The surface we want to cover belongs to TsaE, a tRNA threonylcarbamoyladenosine biosynthesis protein from Anaplasma. It combines hydrophobic side chains on helices with loops that offer aspartates and exposed backbone. Our binder is a 64-residue miniprotein that meets it with two helices and a leading loop.

Here is the target: MLSCRYEGLDLLSLRRVARELAGSLRGGMVVALRGNLGVGKTAFSREIIDCFSGEDFLGSPTFSLVHEYSTPAFSLYHVDLYRLSTLKEVQEVGFFDFCDNNLVLVEWPDILDGVVPFDVNVRITHSSDIEEMVRDVEIEWSKA

And here is the starting binder: QVNLYAKSEEQLIDNMEYTKIFIKFFIKKIKEAKSGKDFEYASFNARKFIALYLANLEVLEEKQ

Co-folded model of the target and the binder:
């Protein structure tokens, strides 16, 4: 297990870390994005999406559940499972159909713990209870 | 690392049911593989999901 930890990031630095991570991502990978509401999971996801796709960012998938973006070699899926409470619901949105050779970014992934062996786990937390504009980020890569 | 010991027996059984979907998918990919590269991709993924299935089973058996 390889890991990196970044402390005290502002939004610009958070985006820079996301771009750096995107350089190691490939089709067929599933990326878990963990953290509380408003911590920056969607902003982090957007930056990754922008590295792979020329399509306009479709916004947060919290209510739509799944957004698909085209890349030259695969599809990129931006998924939010916050509103789902069972694996049956996850199946019904087609999640288990995306995980063939595509890059999948999953916000609120906890329901998939024990079901999907995430290739990358990103955890974003506020650095301080007082200053919500500053984040810590931990990234863990699963060994293949 | 996922802490499977925090999962209930029902959750572990559910995890195994859905992990099986991936296993079946990648076994089909192994059967359909037309190149060594495709075979290796499918085999690698099948092994990952089999390992996860067995991890859930091991924890479930310890709880019983």
């Amino acid at each position: 297990m390889l890991s990196c930890r970044y402390e005290g990031l502002d939004l610009l630095s958070l985006r820079r870390v996301a771009r750096e991570l995107a350089g190691s991502l490939r089709g067929g990978m599933v990326v878990a994005l963990r953290g509380n509401l408003g911590v920056g999971k969607t902003a982090f996801s957007r930056e990754i999406i922008d590295c792979f796709s020329g399509e306009d960012f479709l916004g947060s998938p919290t209510f739509s559940l799944v957004h698909e973006y085209s890349t030259p070699a695969f599809s990129l899926y931006h998924v939010d499972l916050y509103r789902l409470s069972t694996l049956k619901e996850v199946q019904e949105v087609g999640f288990f159909d995306f995980c063939d050779n595509n890059l999948v970014l999953v916000e609120w992934p906890d329901i998939l713990d024990g079901v999907v062996p995430f290739d990358v786990n990103v955890r974003i937390t506020h650095s301080s209870d007082i200053e919500e504009m500053v984040r810590d980020v931990e990234i863990e890569w699963s060994k293949a | 690392q996922v802490n499977l010991y925090a999962k209930s027996e029902e959750q572990l059984i559910d995890n195994m049911e859905y992990t099986k979907i991936f296993i079946k998918f990648f076994i089909k990919k192994i059967k359909e593989a037309k190149s060594g590269k495709d075979f290796e991709y499918a085999s690698f993924n099948a092994r990952k999901f089999i390992a996860l299935y067995l991890a859930n089973l091991e924890v479930l058996e310890e709880k019983q």

Every structure and every effect on binding here is computed, with nothing measured.

At the outset, the binder's first helix lays Tyr18 and Phe22 against target Phe96, while its second sets Leu52 along the target loop from Gly114 to Pro117. Each candidate edits the best binder so far, the incumbent, and is compared with it.

## Candidate 1

According to the prediction, changing aspartate 14 to leucine and phenylalanine 22 to valine makes the binder worse at holding the target. Both sit on the first helix, where Asp14 grazes target Leu87 and Phe22 rests against target Phe96 and Cys99. Valine may be too short for that patch, but no reliable complex emerges to check.

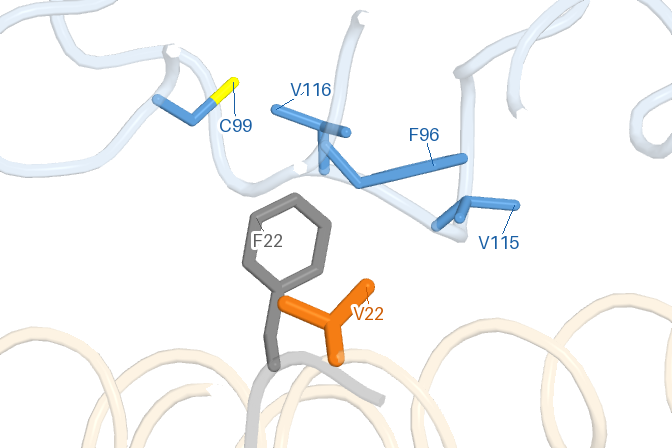
Phenylalanine 22 to valine near target Phe96 and Cys99, with the old side chain gray, the new one orange and target residues blue. Each close-up shows one of several predicted models, with close polar atoms joined by dashes; the description keeps to bonds found in a majority of the models.

## Candidate 2

For leucine 4 to tyrosine, asparagine 15 to lysine and lysine 48 to serine, the model expects binding to fall. Lys15 adds a hydrogen bond to the backbone of target Ile111. However, Ser48 gives up the salt bridge to target Asp119, and binder Val2 and Lys7 release target Asp113. Those losses plausibly outweigh the gain.

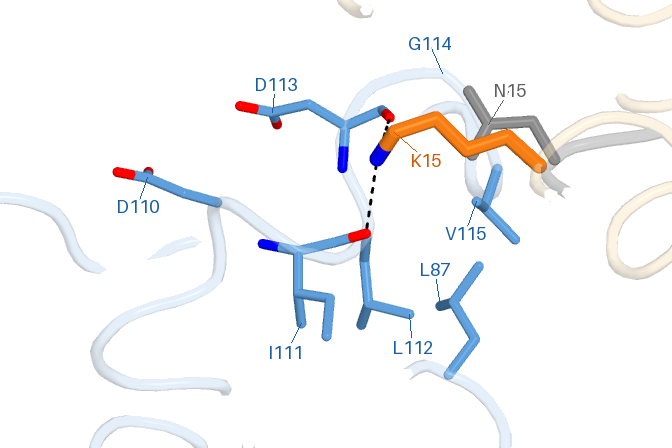
Asparagine 15 to lysine beside target Ile111 and Asp113.

## Candidate 3

If we change lysine 7 to arginine, lysine 29 to phenylalanine and phenylalanine 44 to tyrosine, binding is predicted to be severely compromised. The candidate cannot be placed with confidence. Two edits are conservative, so suspicion falls on Phe29, which cannot replace lysine's salt bridge to target Asp100.

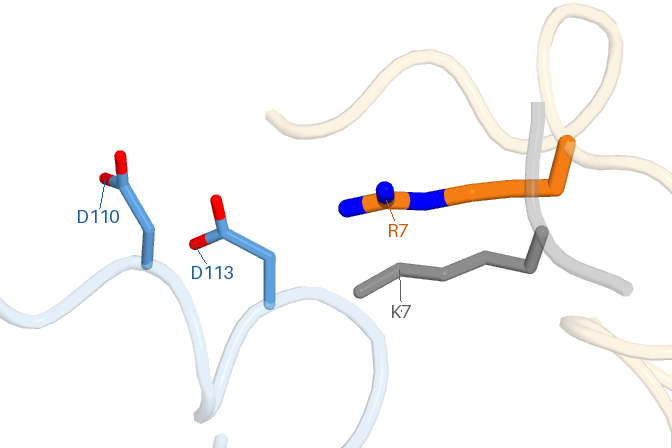
Lysine 7 to arginine near target Asp110 and Asp113.

## Candidate 4

Once we introduce isoleucine 21 to alanine, lysine 29 to arginine and phenylalanine 49 to tryptophan, the modelled interaction persists essentially unaltered. Arginine preserves the salt bridge to target Asp100. The larger ring at 49 extends from target Pro117 to Val115 and Val116, while binder Phe22 loses target Cys99. These shifts may cancel, and the starting design stays.

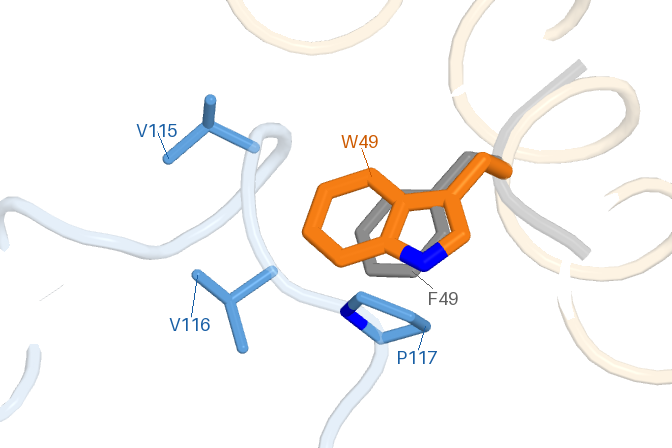
Phenylalanine 49 to tryptophan beside target Val115, Val116 and Pro117.

## Candidate 5

By the prediction, tyrosine 18 to glutamate with phenylalanine 22 to proline leaves the binder far worse at holding the target. The incumbent's Tyr18 lies against target Leu87, Gln91 and Phe96, hydrogen bonding to Gln91 and the Lys88 backbone. No dependable arrangement remains, probably because both rings are gone and proline disrupts the helix.

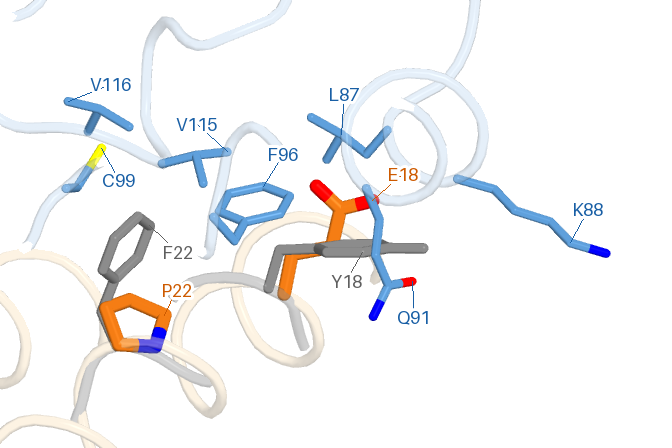
Tyrosine 18 to glutamate and phenylalanine 22 to proline, overlaid on the incumbent's pose near target Gln91 and Phe96.

## Candidate 6

For phenylalanine 44 to methionine and lysine 48 to tryptophan, the model expects binding to fall sharply. On the second helix, Phe44 meets target Ala144, while Lys48 lies across target Pro117 and pairs with Asp119. Tryptophan cannot supply that charge, a possible reason the model finds no convincing fit.

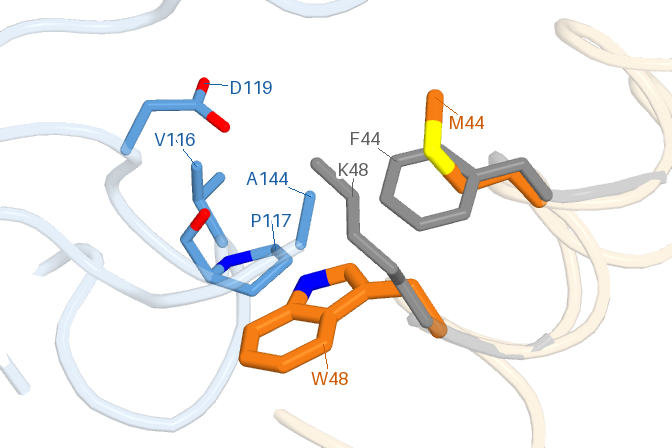
Lysine 48 to tryptophan and phenylalanine 44 to methionine, overlaid on the incumbent's pose near target Asp119 and Ala144.

## Candidate 7

If we change leucine 4 to glutamine, asparagine 15 to tryptophan and asparagine 56 to leucine, predicted binding is badly compromised. The asparagines, one on each helix, hydrogen bond to the target backbone at Asp113 and Gly114. Hydrophobic replacements probably suit those polar groups poorly, though their placement is uncertain.

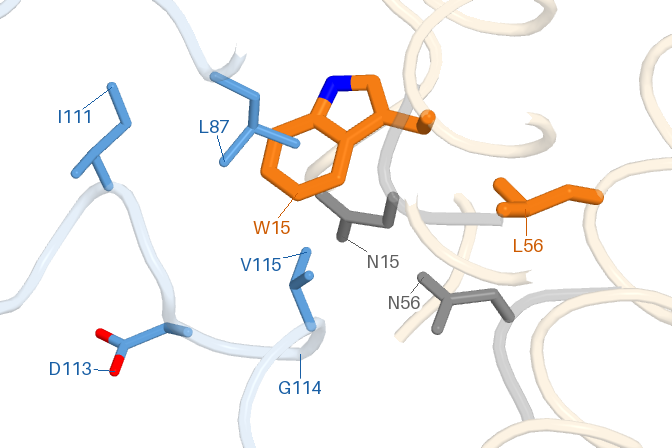
Asparagine 15 to tryptophan and asparagine 56 to leucine around target Asp113 and Gly114.

## Candidate 8

Once lysine 7 to leucine and tyrosine 18 to alanine are introduced, the computed interaction weakens greatly. Leucine's side chain cannot hydrogen bond to target Asp113, and alanine cannot span target Leu87, Gln91 and Phe96. With no trustworthy structure, we can only suspect the missing ring, as in candidate 5.

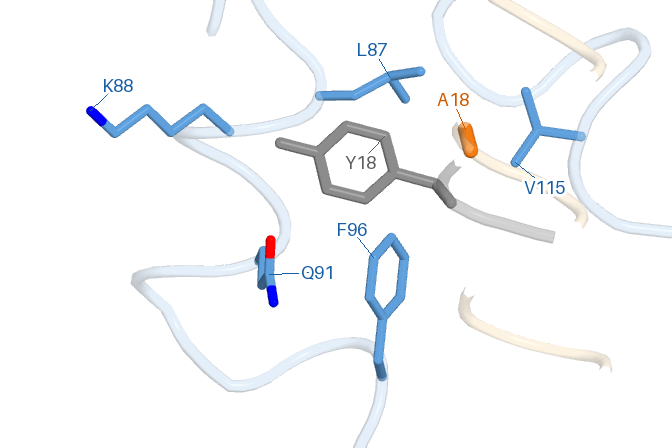
Tyrosine 18 to alanine facing target Leu87, Gln91 and Phe96.

## Candidate 9

According to the prediction, lysine 7 to phenylalanine, aspartate 14 to glutamate and asparagine 15 to lysine make the binder far better at holding the target. Phe7 stays against target Asp113 without the hydrogen bond, and the longer Glu14 settles onto target Leu87. Lys15 bonds to the target backbone at Ile111 as well as Asp113, a natural job for an amine on a long tether. Binder Ile21 and Phe22 also pick up target Phe96 and Phe95, respectively.

Lys15 appeared in the losing candidate 2, so its company evidently matters. All three edits enter the new incumbent.

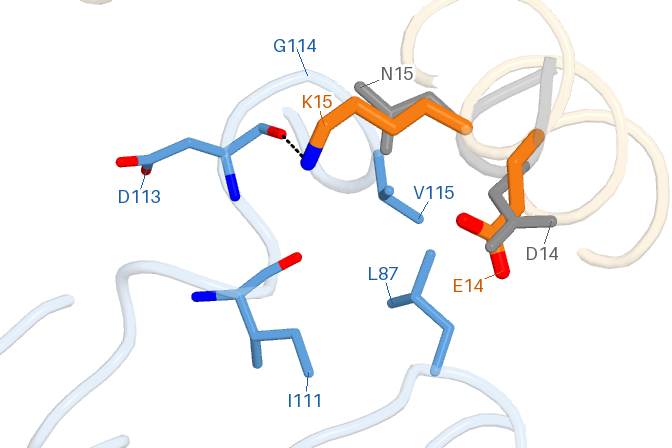
Asparagine 15 to lysine and aspartate 14 to glutamate near target Leu87, Ile111 and Asp113.

## Candidate 10

For phenylalanine 22 to leucine and phenylalanine 49 to tyrosine, the model expects binding to hold about level. Leucine keeps target Phe96 and Cys99 but loses Phe95 and Val116, while Tyr49 still covers target Pro117. Enough hydrophobic contact apparently survives, but neither edit is carried forward.

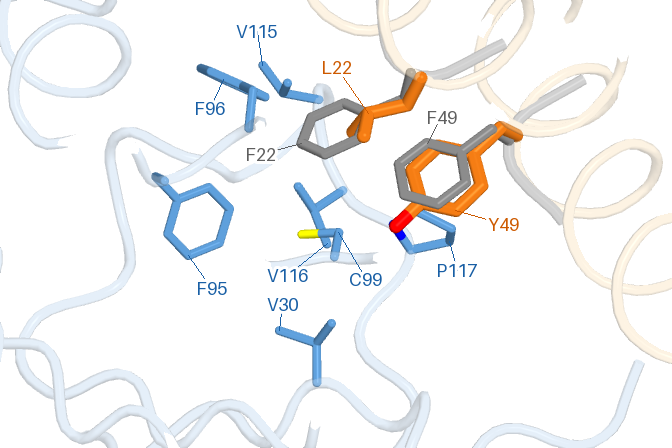
Phenylalanine 22 to leucine and phenylalanine 49 to tyrosine near target Phe96, Cys99 and Pro117.

## Candidate 11

If we change lysine 15 to methionine and phenylalanine 22 to valine, binding is expected to suffer heavily. Methionine has roughly lysine's reach but no amine for the target backbone at Ile111 and Asp113, and valine offers target Phe96 less surface. Either could explain why no credible complex forms.

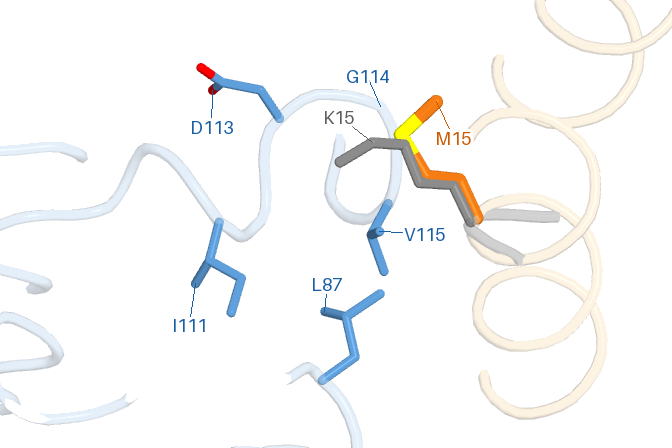
Lysine 15 to methionine, overlaid on the incumbent's pose beside target Ile111 and Asp113.

## Candidate 12

Once we introduce lysine 15 to threonine, phenylalanine 26 to lysine and phenylalanine 44 to tryptophan, the modelled interaction weakens. Threonine still touches target Gly114 and Val115 but drops the backbone hydrogen bonds, and Trp44 only brushes target Ala144. A new bond from Lys26 to the backbone of target Cys99 seems too little compensation.

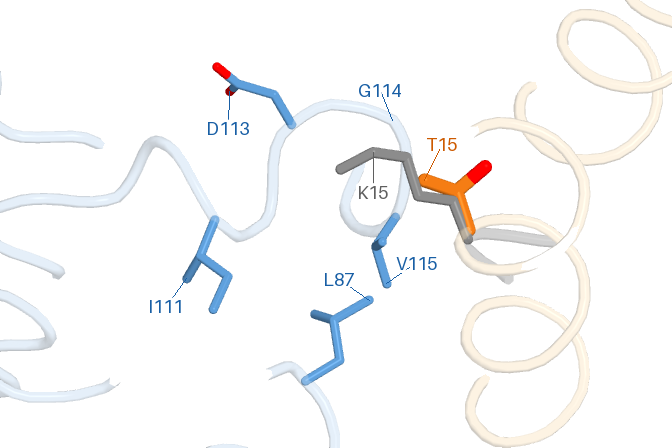
Lysine 15 to threonine near target Asp113, Gly114 and Val115.

## Candidate 13

The prediction says that lysine 15 to histidine with phenylalanine 22 to tyrosine makes the binder much worse at holding the target. Histidine may fall short of target Ile111, and tyrosine may push a hydroxyl into the greasy patch around target Phe96. Both are guesses, since the binder's position is unresolved.

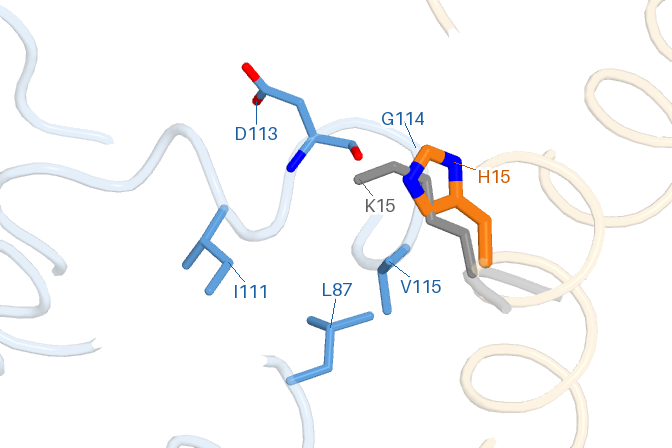
Lysine 15 to histidine beside target Ile111 and Asp113.

## Candidate 14

For asparagine 45 to glutamine and phenylalanine 49 to tyrosine, the model expects binding to rise. On the second helix, Asn45 has no lasting contact, whereas the longer glutamine just reaches target Gly28. Tyr49 keeps target Pro117, and binder Tyr41 regains a hydrogen bond to the backbone of target Asn101. These small changes hardly explain the gain, but both edits join the incumbent.

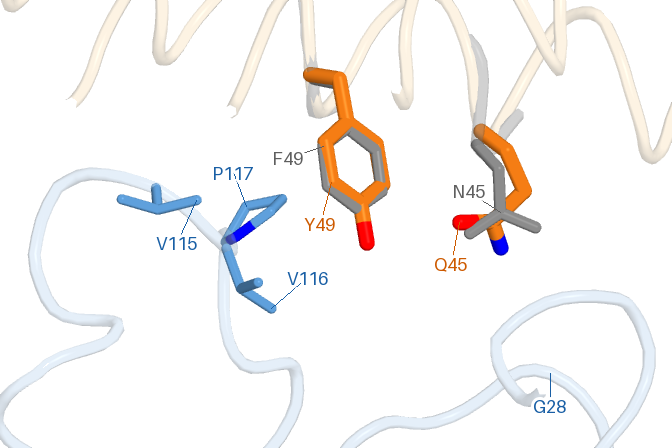
Phenylalanine 49 to tyrosine and asparagine 45 to glutamine near target Pro117 and Gly28.

## Candidate 15

If we change phenylalanine 7 to lysine and lysine 29 to histidine, predicted binding is severely compromised. Position 7 and binder Val2 both leave target Asp113. His29 still hydrogen bonds to target Asp100, but the salt bridge is gone. A looser loop and a lost charge pair may both contribute.

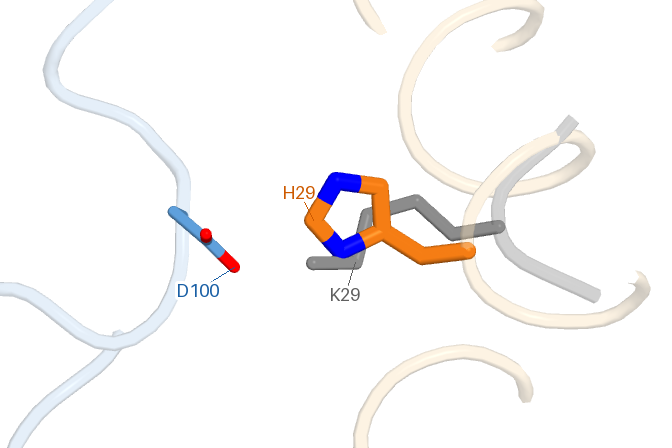
Lysine 29 to histidine opposite target Asp100.

## Candidate 16

Once we introduce glutamate 14 to phenylalanine, phenylalanine 22 to methionine and asparagine 56 to tyrosine, the computed interaction weakens drastically. The old residues meet target Leu87, the Phe96 patch and the Gly114 backbone, respectively. The new rings may crowd their sites, but the model offers no firm geometry to confirm it.

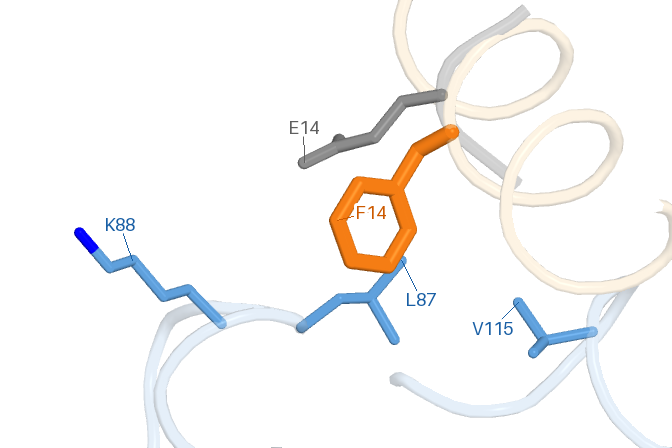
Glutamate 14 to phenylalanine, overlaid on the incumbent's pose near target Leu87 and Lys88.

## Candidate 17

According to the prediction, leucine 4 to glutamate, glutamate 14 to methionine and phenylalanine 22 to isoleucine make the binder worse at holding the target. Glu4 finds no stable partner, and Met14 merely skims target Leu87. Ile22 retains only target Phe96, losing Phe95, Cys99 and Val116, which suggests that it underfills the patch.

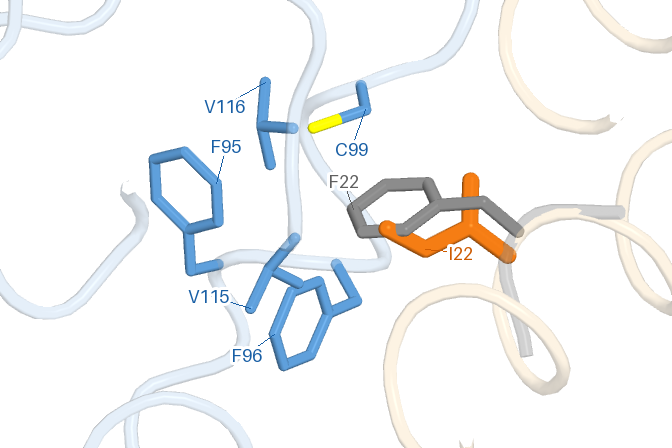
Phenylalanine 22 to isoleucine among target Phe95, Phe96, Cys99 and Val116.

## Candidate 18

For phenylalanine 25 to lysine and lysine 37 to aspartate, the model expects binding to rise. On the first helix, Phe25 simply leans on target Asp100. Lysine keeps that contact and adds hydrogen bonds to the target backbone at Phe96, Asp97 and Cys99. A target helix ends here, and its free carbonyls should welcome a positive amine.

Position 37 has no persistent contact before or after, although its charge reversal could act indirectly. The incumbent takes both edits.

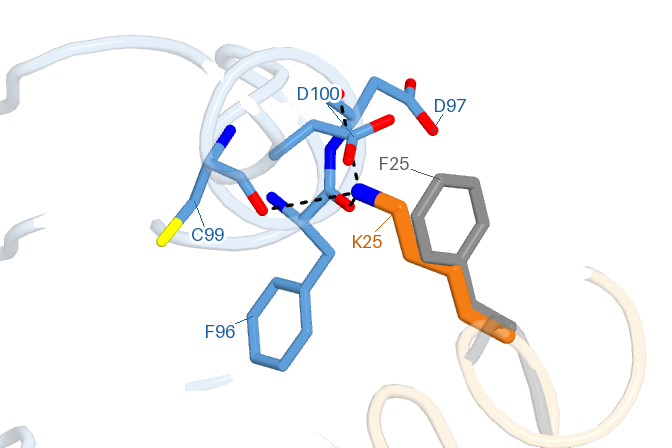
Phenylalanine 25 to lysine beside target Phe96, Asp97, Cys99 and Asp100.

## Candidate 19

If we change lysine 15 to asparagine and phenylalanine 26 to tyrosine, binding is expected to be greatly compromised. Asn15 stays against target Gly114 and Val115 but loses the backbone bonds to Ile111 and Asp113, and binder Tyr18 releases target Lys88. Position 26 remains peripheral, so the lost lysine is the likelier cause.

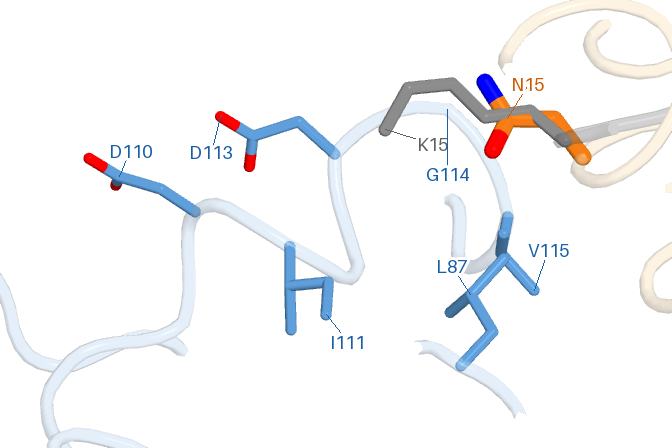
Lysine 15 to asparagine near target Ile111, Asp113 and Gly114.

## What this target wants

The best design is candidate 18, predicted to bind far better than the start. It carries Phe7, Glu14 and Lys15 from candidate 9, Gln45 and Tyr49 from candidate 14, and its own Lys25 and Asp37.

Here is its sequence: QVNLYAFSEEQLIEKMEYTKIFIKKFIKKIKEAKSGDDFEYASFQARKYIALYLANLEVLEEKQ

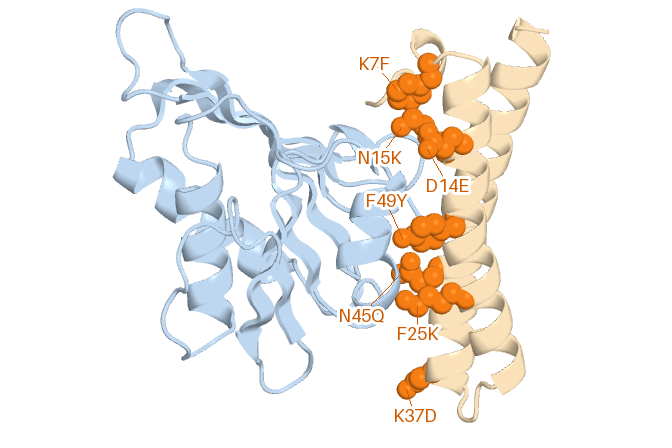
The final complex, with the target pale blue, the binder pale orange and side chains that differ from the start as orange spheres.

Because edits always come in groups, each position's role is an inference. The predictions favor an aromatic center on the binder's first helix: Tyr18 across target Leu87, Gln91 and Phe96, and Phe22 against target Phe95, Phe96, Cys99 and Val116. Leucine at 22 is tolerated in one pairing, while every other replacement there belongs to a losing candidate.

Around that center, they favor long, positive side chains: Lys15 and Lys25 for exposed target backbone, lysine or arginine at 29 for target Asp100, and Lys48 for target Asp119. Along the target loop from Asp113 to Pro117, the favored binder keeps Phe7, an aromatic ring at 49, the untested Leu52 and a hydrogen-bonding Asn56.

What the predictions disfavor is stripping away the central rings, removing the amine at 15, breaking either salt bridge, or putting bulky hydrophobic groups where the target's backbone offers hydrogen bonds.